# Refining a nanobody against a CENP-V/GFA domain protein

The target was a CENP-V/GFA domain-containing protein from Ascomycota: MRTGYCEVPHTDRGNHSVAGIVTDEFLDFSASRGNDLRQAGLTNGCKWCLCVSRWKEAFDARTGDADPKVPKVVLRATNESALKGVPIDALTKFAVDAEAPNATSSS

The starting binder was a 114-residue nanobody: DVQLQESGGGLVQAGGSLRLSCAASGSILDYFAGGWWRQAPGKEREFVARIIYDGTTHLADSVKGRFTISIDSAENTLALQMNRLKPEDTAVYYCFAIDDGNYWGQGTQVTVSS

The predicted pose of the binder on its target:
């Protein structure tokens, strides 16, 4: 099921702005950091609006650009509020849709 | 401080219905997502349903078509409508909520007699 765009209402203290595709490696890693998304019923391949800080934790812990721990990003569905926590270059590096820059290139 | 409280559990005949509710000490609407898990005696916890702030829902295959999850804006509660209940739905049902961390209720017993 597609989740569409990550709308970040002002009540969203977690800033769930990164439209990510989670992996088992991310789910395991993020659970070890106190963010256990399997408790929300997520499995490998699920799309989810991730807290930017939780995506950044995985990004910072990567062992390379092919590390499956880092969720791929759907830029067209990612809210610009993600840029409060990570630079656009980091998101673009893991984007599945980097070919269409107008969705998230305005910064 | 987050405190989740379930209500609406009880004993019901097979084929019957129950509506579970979950309230947070502030407002359940302040959370990014919420949902329900259940655990029958001697079994592992089983995912039942989730809803996220934009109204998107996901239900486990075993309950699709019988259960509906919703946010009750008037009551500020998370609701699970359970229809056509079966004995295998007998379990303790736990509400959860998610923002930057994970939060759970203490559970409510649902017993479906044949």
């Amino acid at each position: 099921m597609r989740t569409g765009y990550c709308e970040v209402p002002h009540t969203d203290r977690g800033n769930h702005s990164v439209a990510g595709i989670v992996t088992d490696e991310f789910l395991d890693f993020s659970a070890s950091r106190g963010n256990d998304l399997r408790q929300a019923g997520l499995t490998n391949g699920c799309k989810w609006c991730l807290c930017v800080s939780r995506w950044k934790e995985a990004f910072d812990a990567r062992t390379g650009d092919a590390d499956p721990k880092v969720p791929k990003v759907v830029l067209r569905a990612t809210n610009e509020s993600a840029l409060k926590g990570v630079p656009i270059d980091a998101l673009t590096k893991f984007a599945v849709d980097a070919e269409a820059p107008n969705a998230t290139s305005s910064s | 401080d987050v405190q989740l409280q379930e209500s609406g559990g009880g004993l019901v005949q097979a084929g019957g219905s129950l509506r579970l509710s979950c309230a947070a000490s502030g407002s359940i609407l302040d959370y990014f997502a919420g949902g329900w898990w259940r655990q029958a005696p001697g079994k592992e916890r089983e995912f039942v349903a989730r809803i996220i702030y934009d109204g998107t829902t996901h239900l486990a295959d075993s309950v699709k078509g019988r259960f509906t999850i919703s946010i009750d804006s008037a009551e500020n509660t998370l609701a699970l409508q359970m229809n056509r209940l079966k004995p295998e739905d007998t379990a303790v049902y736990y509400c959860f909520a998610i923002d930057d961390g994970n939060y759970w209720g203490q559970g409510t017993q649902v017993t479906v007699s044949s």

Residues are numbered sequentially along each chain, not by an antibody scheme. All structures and outcomes came from computation, and none was measured in an experiment.

The target site combined a strand surface carrying W48 and C49, helical residues including L37, Q39, A40 and R54, and polar loops bearing E7, D12, R13, H16 and D36. Initially, binder F32 and A33 in CDR1 and R50 and I52 in CDR2 gathered around target W48. Binder CDR3, with framework residues W37, F47 and W104, covered the area around target Q39 and A40. Each trial modified the best design so far, called the incumbent.

## Trial 1: A33V and Y53R

In the modelled complex, the A33V/Y53R variant bound more favorably than the starting design. Binder Y53 had rested on target P9 and hydrogen-bonded to the E7 backbone, whereas arginine formed a salt bridge with target D12. Binder V33 kept alanine's contact with target W48, and binder D30 gained a salt bridge to target R13. Better charge pairing may have helped, but neither replacement was tested alone. Both were carried forward.

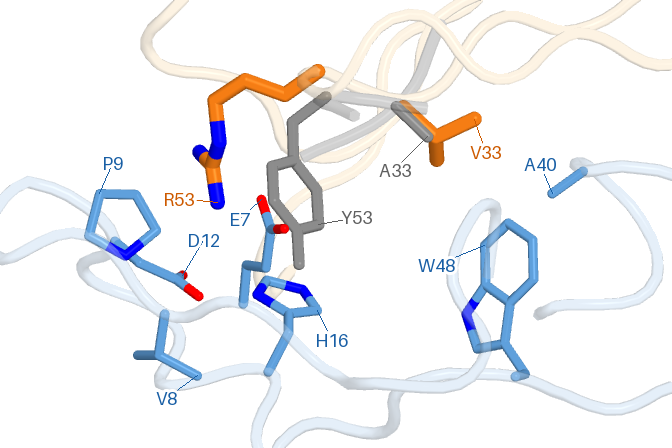
Y53R and A33V are shown near target E7, P9, D12 and W48, with old side chains gray, new ones orange and target residues blue. Here and below, any dashes link polar atoms that lie close in one sampled model; some don't hold up in repeat predictions, and the text doesn't count them.

## Trial 2: G101R

The G101R variant was predicted to gain affinity. This CDR3 glycine had only grazed target G34, and arginine merely brushed target G34, N35 and R54. Elsewhere, binder I98 gained packing on target L37, while binder D100 lost a salt bridge to target R54. These contacts did not clearly explain the gain. R101 joined the incumbent.

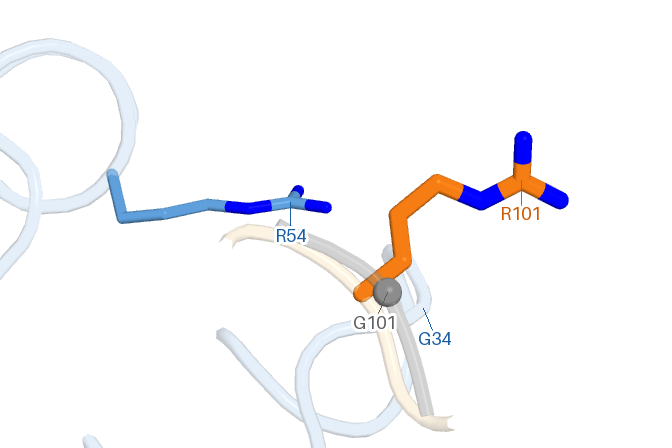
G101R is shown beside target G34 and R54.

## Trial 3: N102S

For predicted binding, N102S was detrimental. In CDR3, N102 had packed against target D36 and hydrogen-bonded to its backbone and to target Q39. Serine kept only the bond to Q39, suggesting that it was too short to serve both partners. The incumbent kept N102.

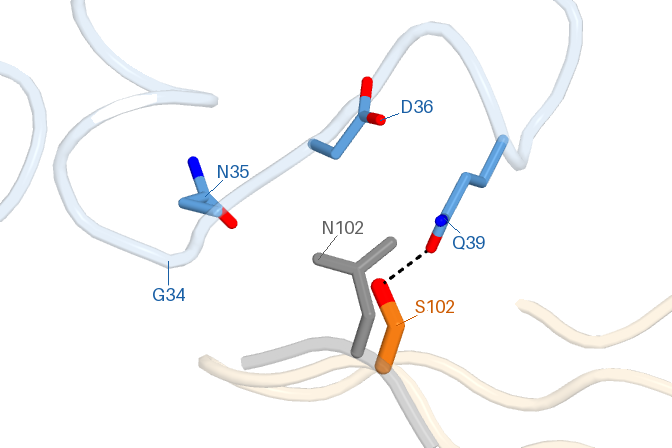
N102S is shown with target G34, N35, D36 and Q39.

## Trial 4: F32Q

Carrying F32Q, the nanobody was expected to bind more weakly than the incumbent. Binder F32 had lain against target H16, W48 and C49. Glutamine still packed against H16 and W48, and added hydrogen bonds to W48 and the C49 backbone. Burying a polar amide costs interactions with water, and the new bonds apparently did not make up for the missing ring. F32 stayed.

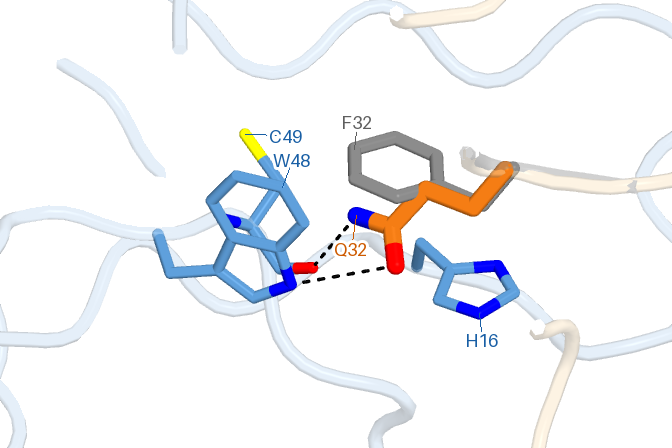
F32Q is shown among target H16, W48 and C49.

## Trial 5: Y31D, I98F and D100I

Per the model, Y31D, I98F and D100I together greatly impaired recognition of the target. Binder position 31 had no stable contact before or after. In CDR3, F98 retained target Q39 and A40 but lost L37, and I100 leaned on target R13 instead of bonding through its backbone to target R54. Binder D99 and N102 also lost hydrogen bonds, suggesting a broader disturbance of the loop. All three replacements were discarded.

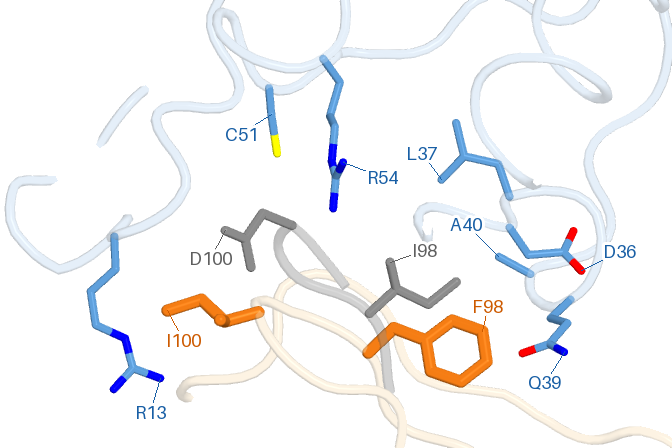
I98F and D100I are shown near target R13, L37, Q39, A40 and R54.

## Trial 6: R50Q, T56Q and N102H

The computed effect of R50Q, T56Q and N102H on binding was strongly detrimental. Binder R50 had bonded to the target A40 backbone and lain against W48, binder T56 had skimmed target R2, and binder N102 had linked target D36 and Q39. The variant could not be placed reliably, so its contacts were unknown. The incumbent stood.

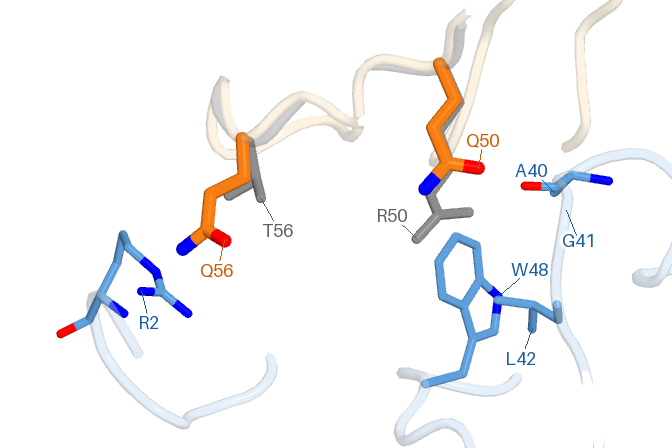
R50Q and T56Q are laid onto the earlier design's pose, near target R2, A40 and W48.

## Trial 7: R50H and D99Q

In the modelled complex, the R50H/D99Q variant bound far less favorably than the incumbent. Binder D99 had made a backbone hydrogen bond to target H16 while sitting near the like charge of target D12. Any relief from removing that charge was evidently outweighed, perhaps by losing the reach of binder R50. The variant's position was too uncertain to tell, and it was dropped.

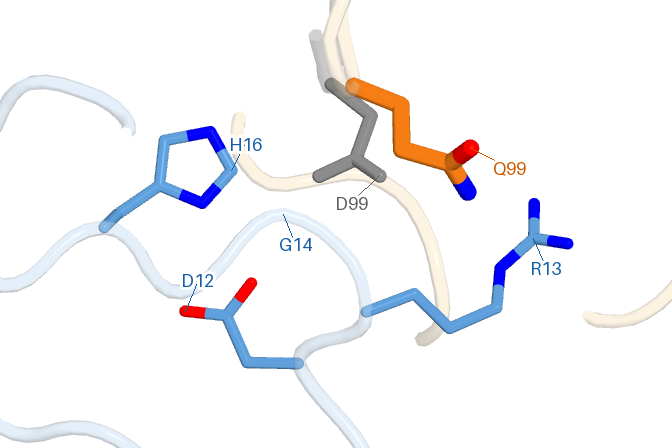
D99Q is shown beside target D12, R13, G14 and H16.

## Trial 8: F32S

The F32S variant was predicted to lose much affinity. Serine made no lasting contact where the binder's phenylalanine had met target H16, W48 and C49. Its larger penalty compared with glutamine suggested that filling this space mattered. F32 was retained.

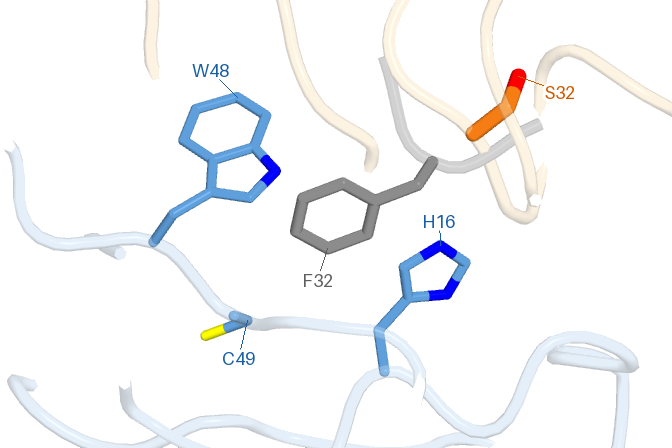
F32S is shown with target H16, W48 and C49.

## Trial 9: F32W

As far as modelled binding went, F32W was detrimental. Tryptophan kept all of phenylalanine's partners and also reached target D12. However, binder R53 lost its salt bridge to that residue and gained a hydrogen bond to target T11. The larger ring may have crowded a useful neighboring interaction, and it was not adopted.

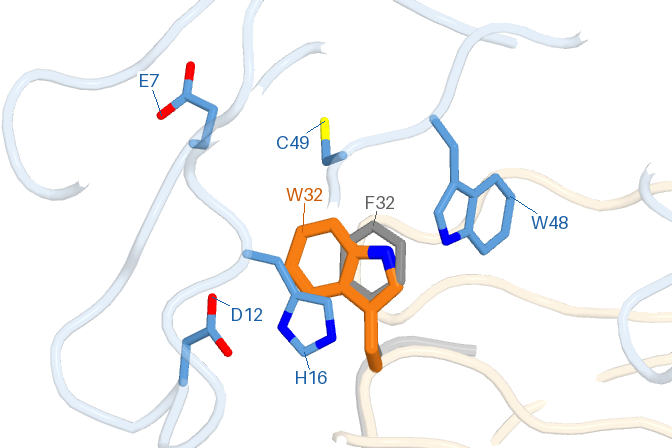
F32W is shown near target D12, H16, W48 and C49.

## Trial 10: F32H, R50L and D100N

Carrying F32H, R50L and D100N, the nanobody was predicted to be a far weaker binder. Binder F32 and R50 had both touched target W48, while the backbone of binder D100 had bonded to target R54. Histidine is more polar than phenylalanine, and leucine lacks arginine's side-chain donors, but without a dependable pose these remained possible explanations only. Nothing was carried forward.

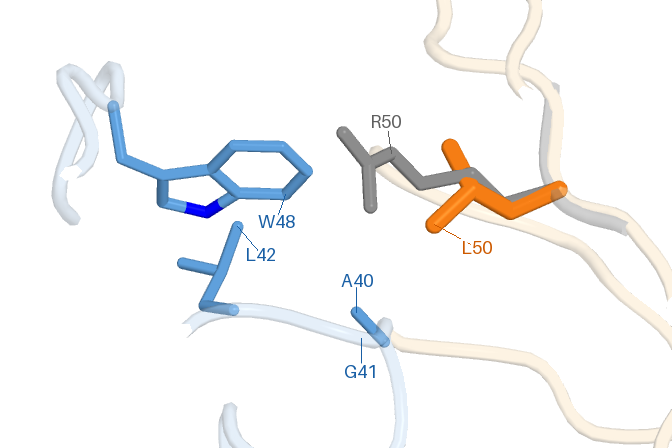
R50L is laid onto the earlier design's pose, beside target A40, G41, L42 and W48.

## Trial 11: Y31W, F32I and R53W

According to the model, Y31W, F32I and R53W severely impaired recognition. Binder Y31 had lacked a steady partner, but the other replacements removed the ring against target W48 and the charge paired with target D12. No trustworthy arrangement emerged to show which loss mattered. The incumbent was unchanged.

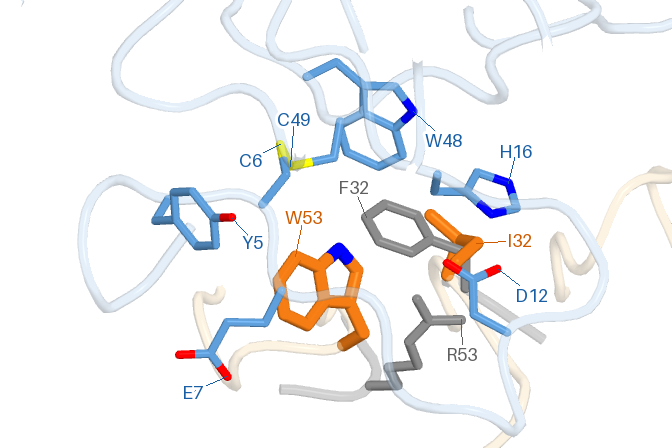
R53W and F32I are shown near target E7, D12, H16 and W48.

## Trial 12: R53G and D99S

The predicted effect of R53G and D99S on binding was very unfavorable. Binder G53 lost the salt bridge to target D12 and scarcely reached P9. Binder S99 lost the backbone bond to target H16, only brushing it and N35. A side-chain change can alter a backbone contact by shifting its loop, which may have happened here. Neither replacement was kept.

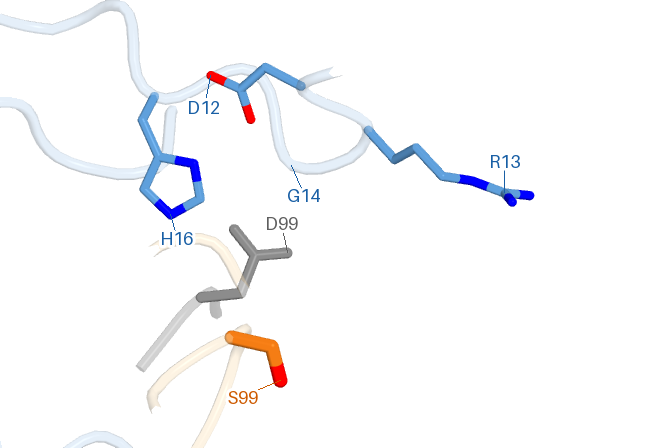
D99S is shown with target D12, R13, G14 and H16.

## Trial 13: I98E

In the computed complex, the I98E variant bound far less favorably. Binder I98 had nestled against target L37, Q39 and A40, and glutamate gave up that packing for a hydrogen bond to target H16. A charged group probably suited this partly nonpolar helical patch poorly, despite new hydrogen bonds elsewhere. I98 stayed.

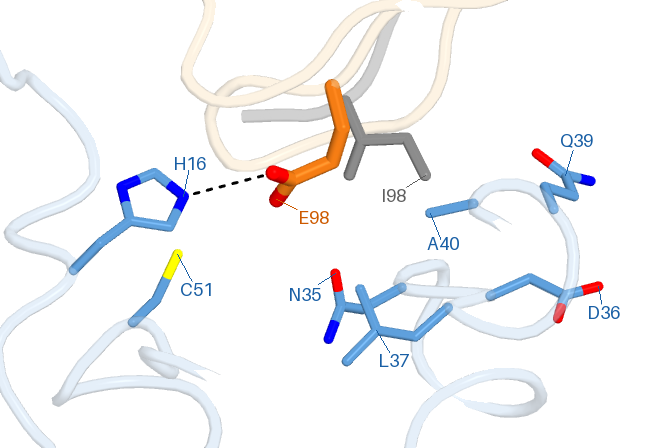
I98E is shown among target H16, L37, Q39 and A40.

## Trial 14: V33I, D100N and R101Q

The V33I/D100N/R101Q variant was expected to suffer a large loss of affinity. Binder I33 touched target A40 as well as W48, while binder N100 and Q101 kept their predecessors' contacts. Binder W104 lost its hydrogen bond to target Q39, but such modest changes did not explain the size of the drop. The variant was set aside.

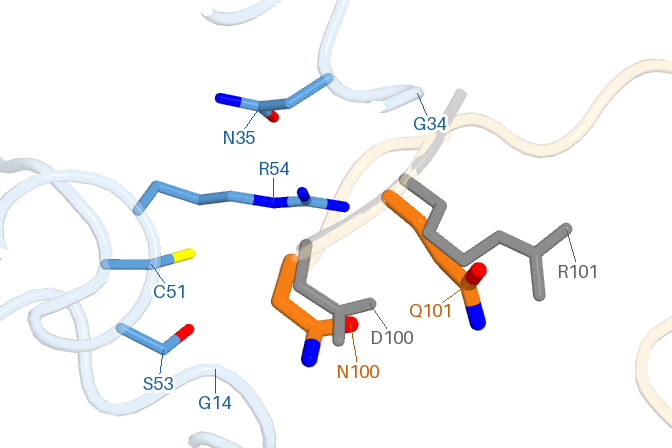
D100N and R101Q are shown near target G34, N35 and R54.

## Trial 15: D30E, I52Y and F96I

For predicted binding, the combination of D30E, I52Y and F96I was beneficial. Binder Y52 preserved packing on target W48 and added a hydrogen bond to the A40 backbone. Binder E30 remained peripheral, and binder I96 kept target Q39 but released A40, against which binder V33 and R50 now packed. Binder R53 gained a bond to the target E7 backbone, while framework W37 and F47 lost contacts.

Tyrosine's ring and hydroxyl plausibly suited an aromatic surface beside exposed backbone, although its contribution was not isolated. All three replacements entered the incumbent.

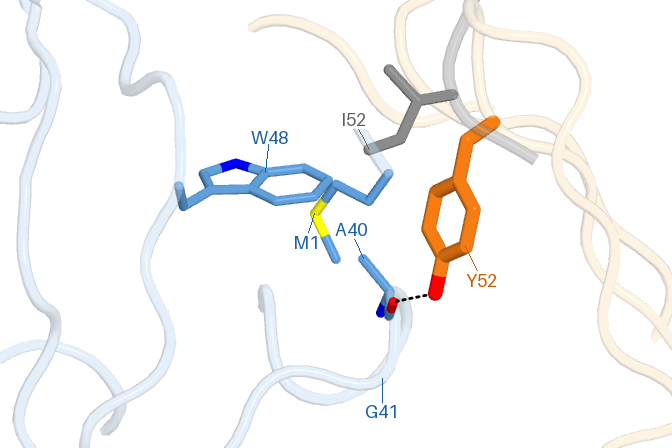
I52Y is shown beside target M1, A40, G41 and W48.

## Trial 16: F32L, R50N and R53K

With F32L, R50N and R53K, the nanobody was modelled as a weaker binder than the new incumbent. Binder L32 held target H16 and W48 but lost C49. Binder N50 exchanged packing on target A40 for a bond to the Q39 backbone. Binder K53, though still positive, lost both the salt bridge to target D12 and the bond to E7, suggesting that charge alone was insufficient in this combination. The incumbent remained.

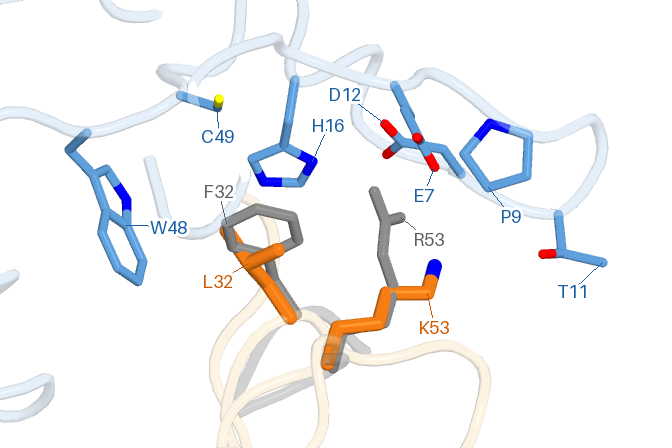
F32L and R53K are shown near target E7, D12, H16, W48 and C49.

## Trial 17: I98L and R101F

Per the model, I98L and R101F sharply impaired recognition. Binder L98 only grazed target A40, where isoleucine had packed against both Q39 and A40. Binder F101 replaced a positive charge near target R54 and settled on G34, but binder D99 lost its backbone bond to target H16. Either altered branching or the new ring could have displaced CDR3. Both were rejected.

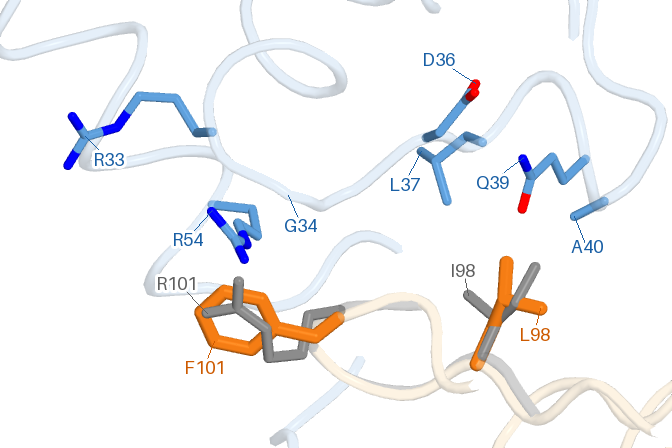
I98L and R101F are shown with target G34, Q39, A40 and R54.

## Trial 18: R50L and D99W

The computed effect of R50L and D99W on binding was strongly detrimental. Binder R50 had rested on target A40, and binder D99 had hydrogen-bonded to target G14 and H16. Bulky tryptophan may have fitted that polar loop poorly, but the variant had no reliable placement to confirm this. It was not retained.

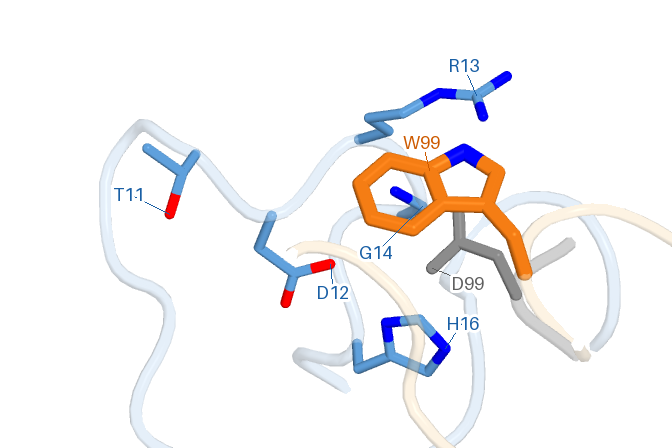
D99W is laid onto the earlier design's pose, near target D12, G14 and H16.

## The final design and what the target favored

The best design came from trial 15: DVQLQESGGGLVQAGGSLRLSCAASGSILEYFVGGWWRQAPGKEREFVARIYRDGTTHLADSVKGRFTISIDSAENTLALQMNRLKPEDTAVYYCIAIDDRNYWGQGTQVTVSS

It carried D30E, A33V, I52Y, Y53R, F96I and G101R. Its interface was confidently modelled, and its predicted binding was far better than that of the starting nanobody.

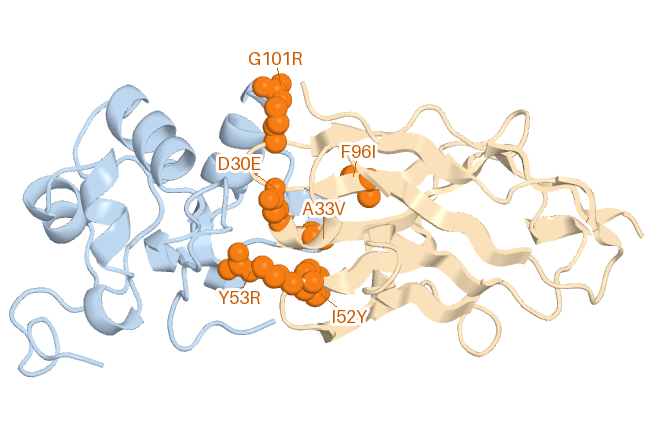
The whole final complex is shown with the target pale blue, the binder pale orange and side chains that differ from the start as orange spheres.

The predictions favored closely fitted nonpolar side chains at the center: binder F32 against target H16, W48 and C49, and binder I98 against target Q39 and A40. Beside them, valine at binder position 33 and tyrosine at 52 spanned target A40 and W48, though both arrived with other replacements.

Around that center, the predictions favored binder R53 facing target D12, binder N102 linking target D36 and Q39, and arginine at binder position 101, for reasons the contacts left unclear. They also supported keeping binder R50, D99 and D100, since every variant that changed them fared worse, although none changed them alone.

The clearest things to avoid in the binder were a small, polar or oversized residue at 32, a negative charge at 98 and shortening 102 to serine. In these models, new hydrogen bonds did not repay the loss of central packing.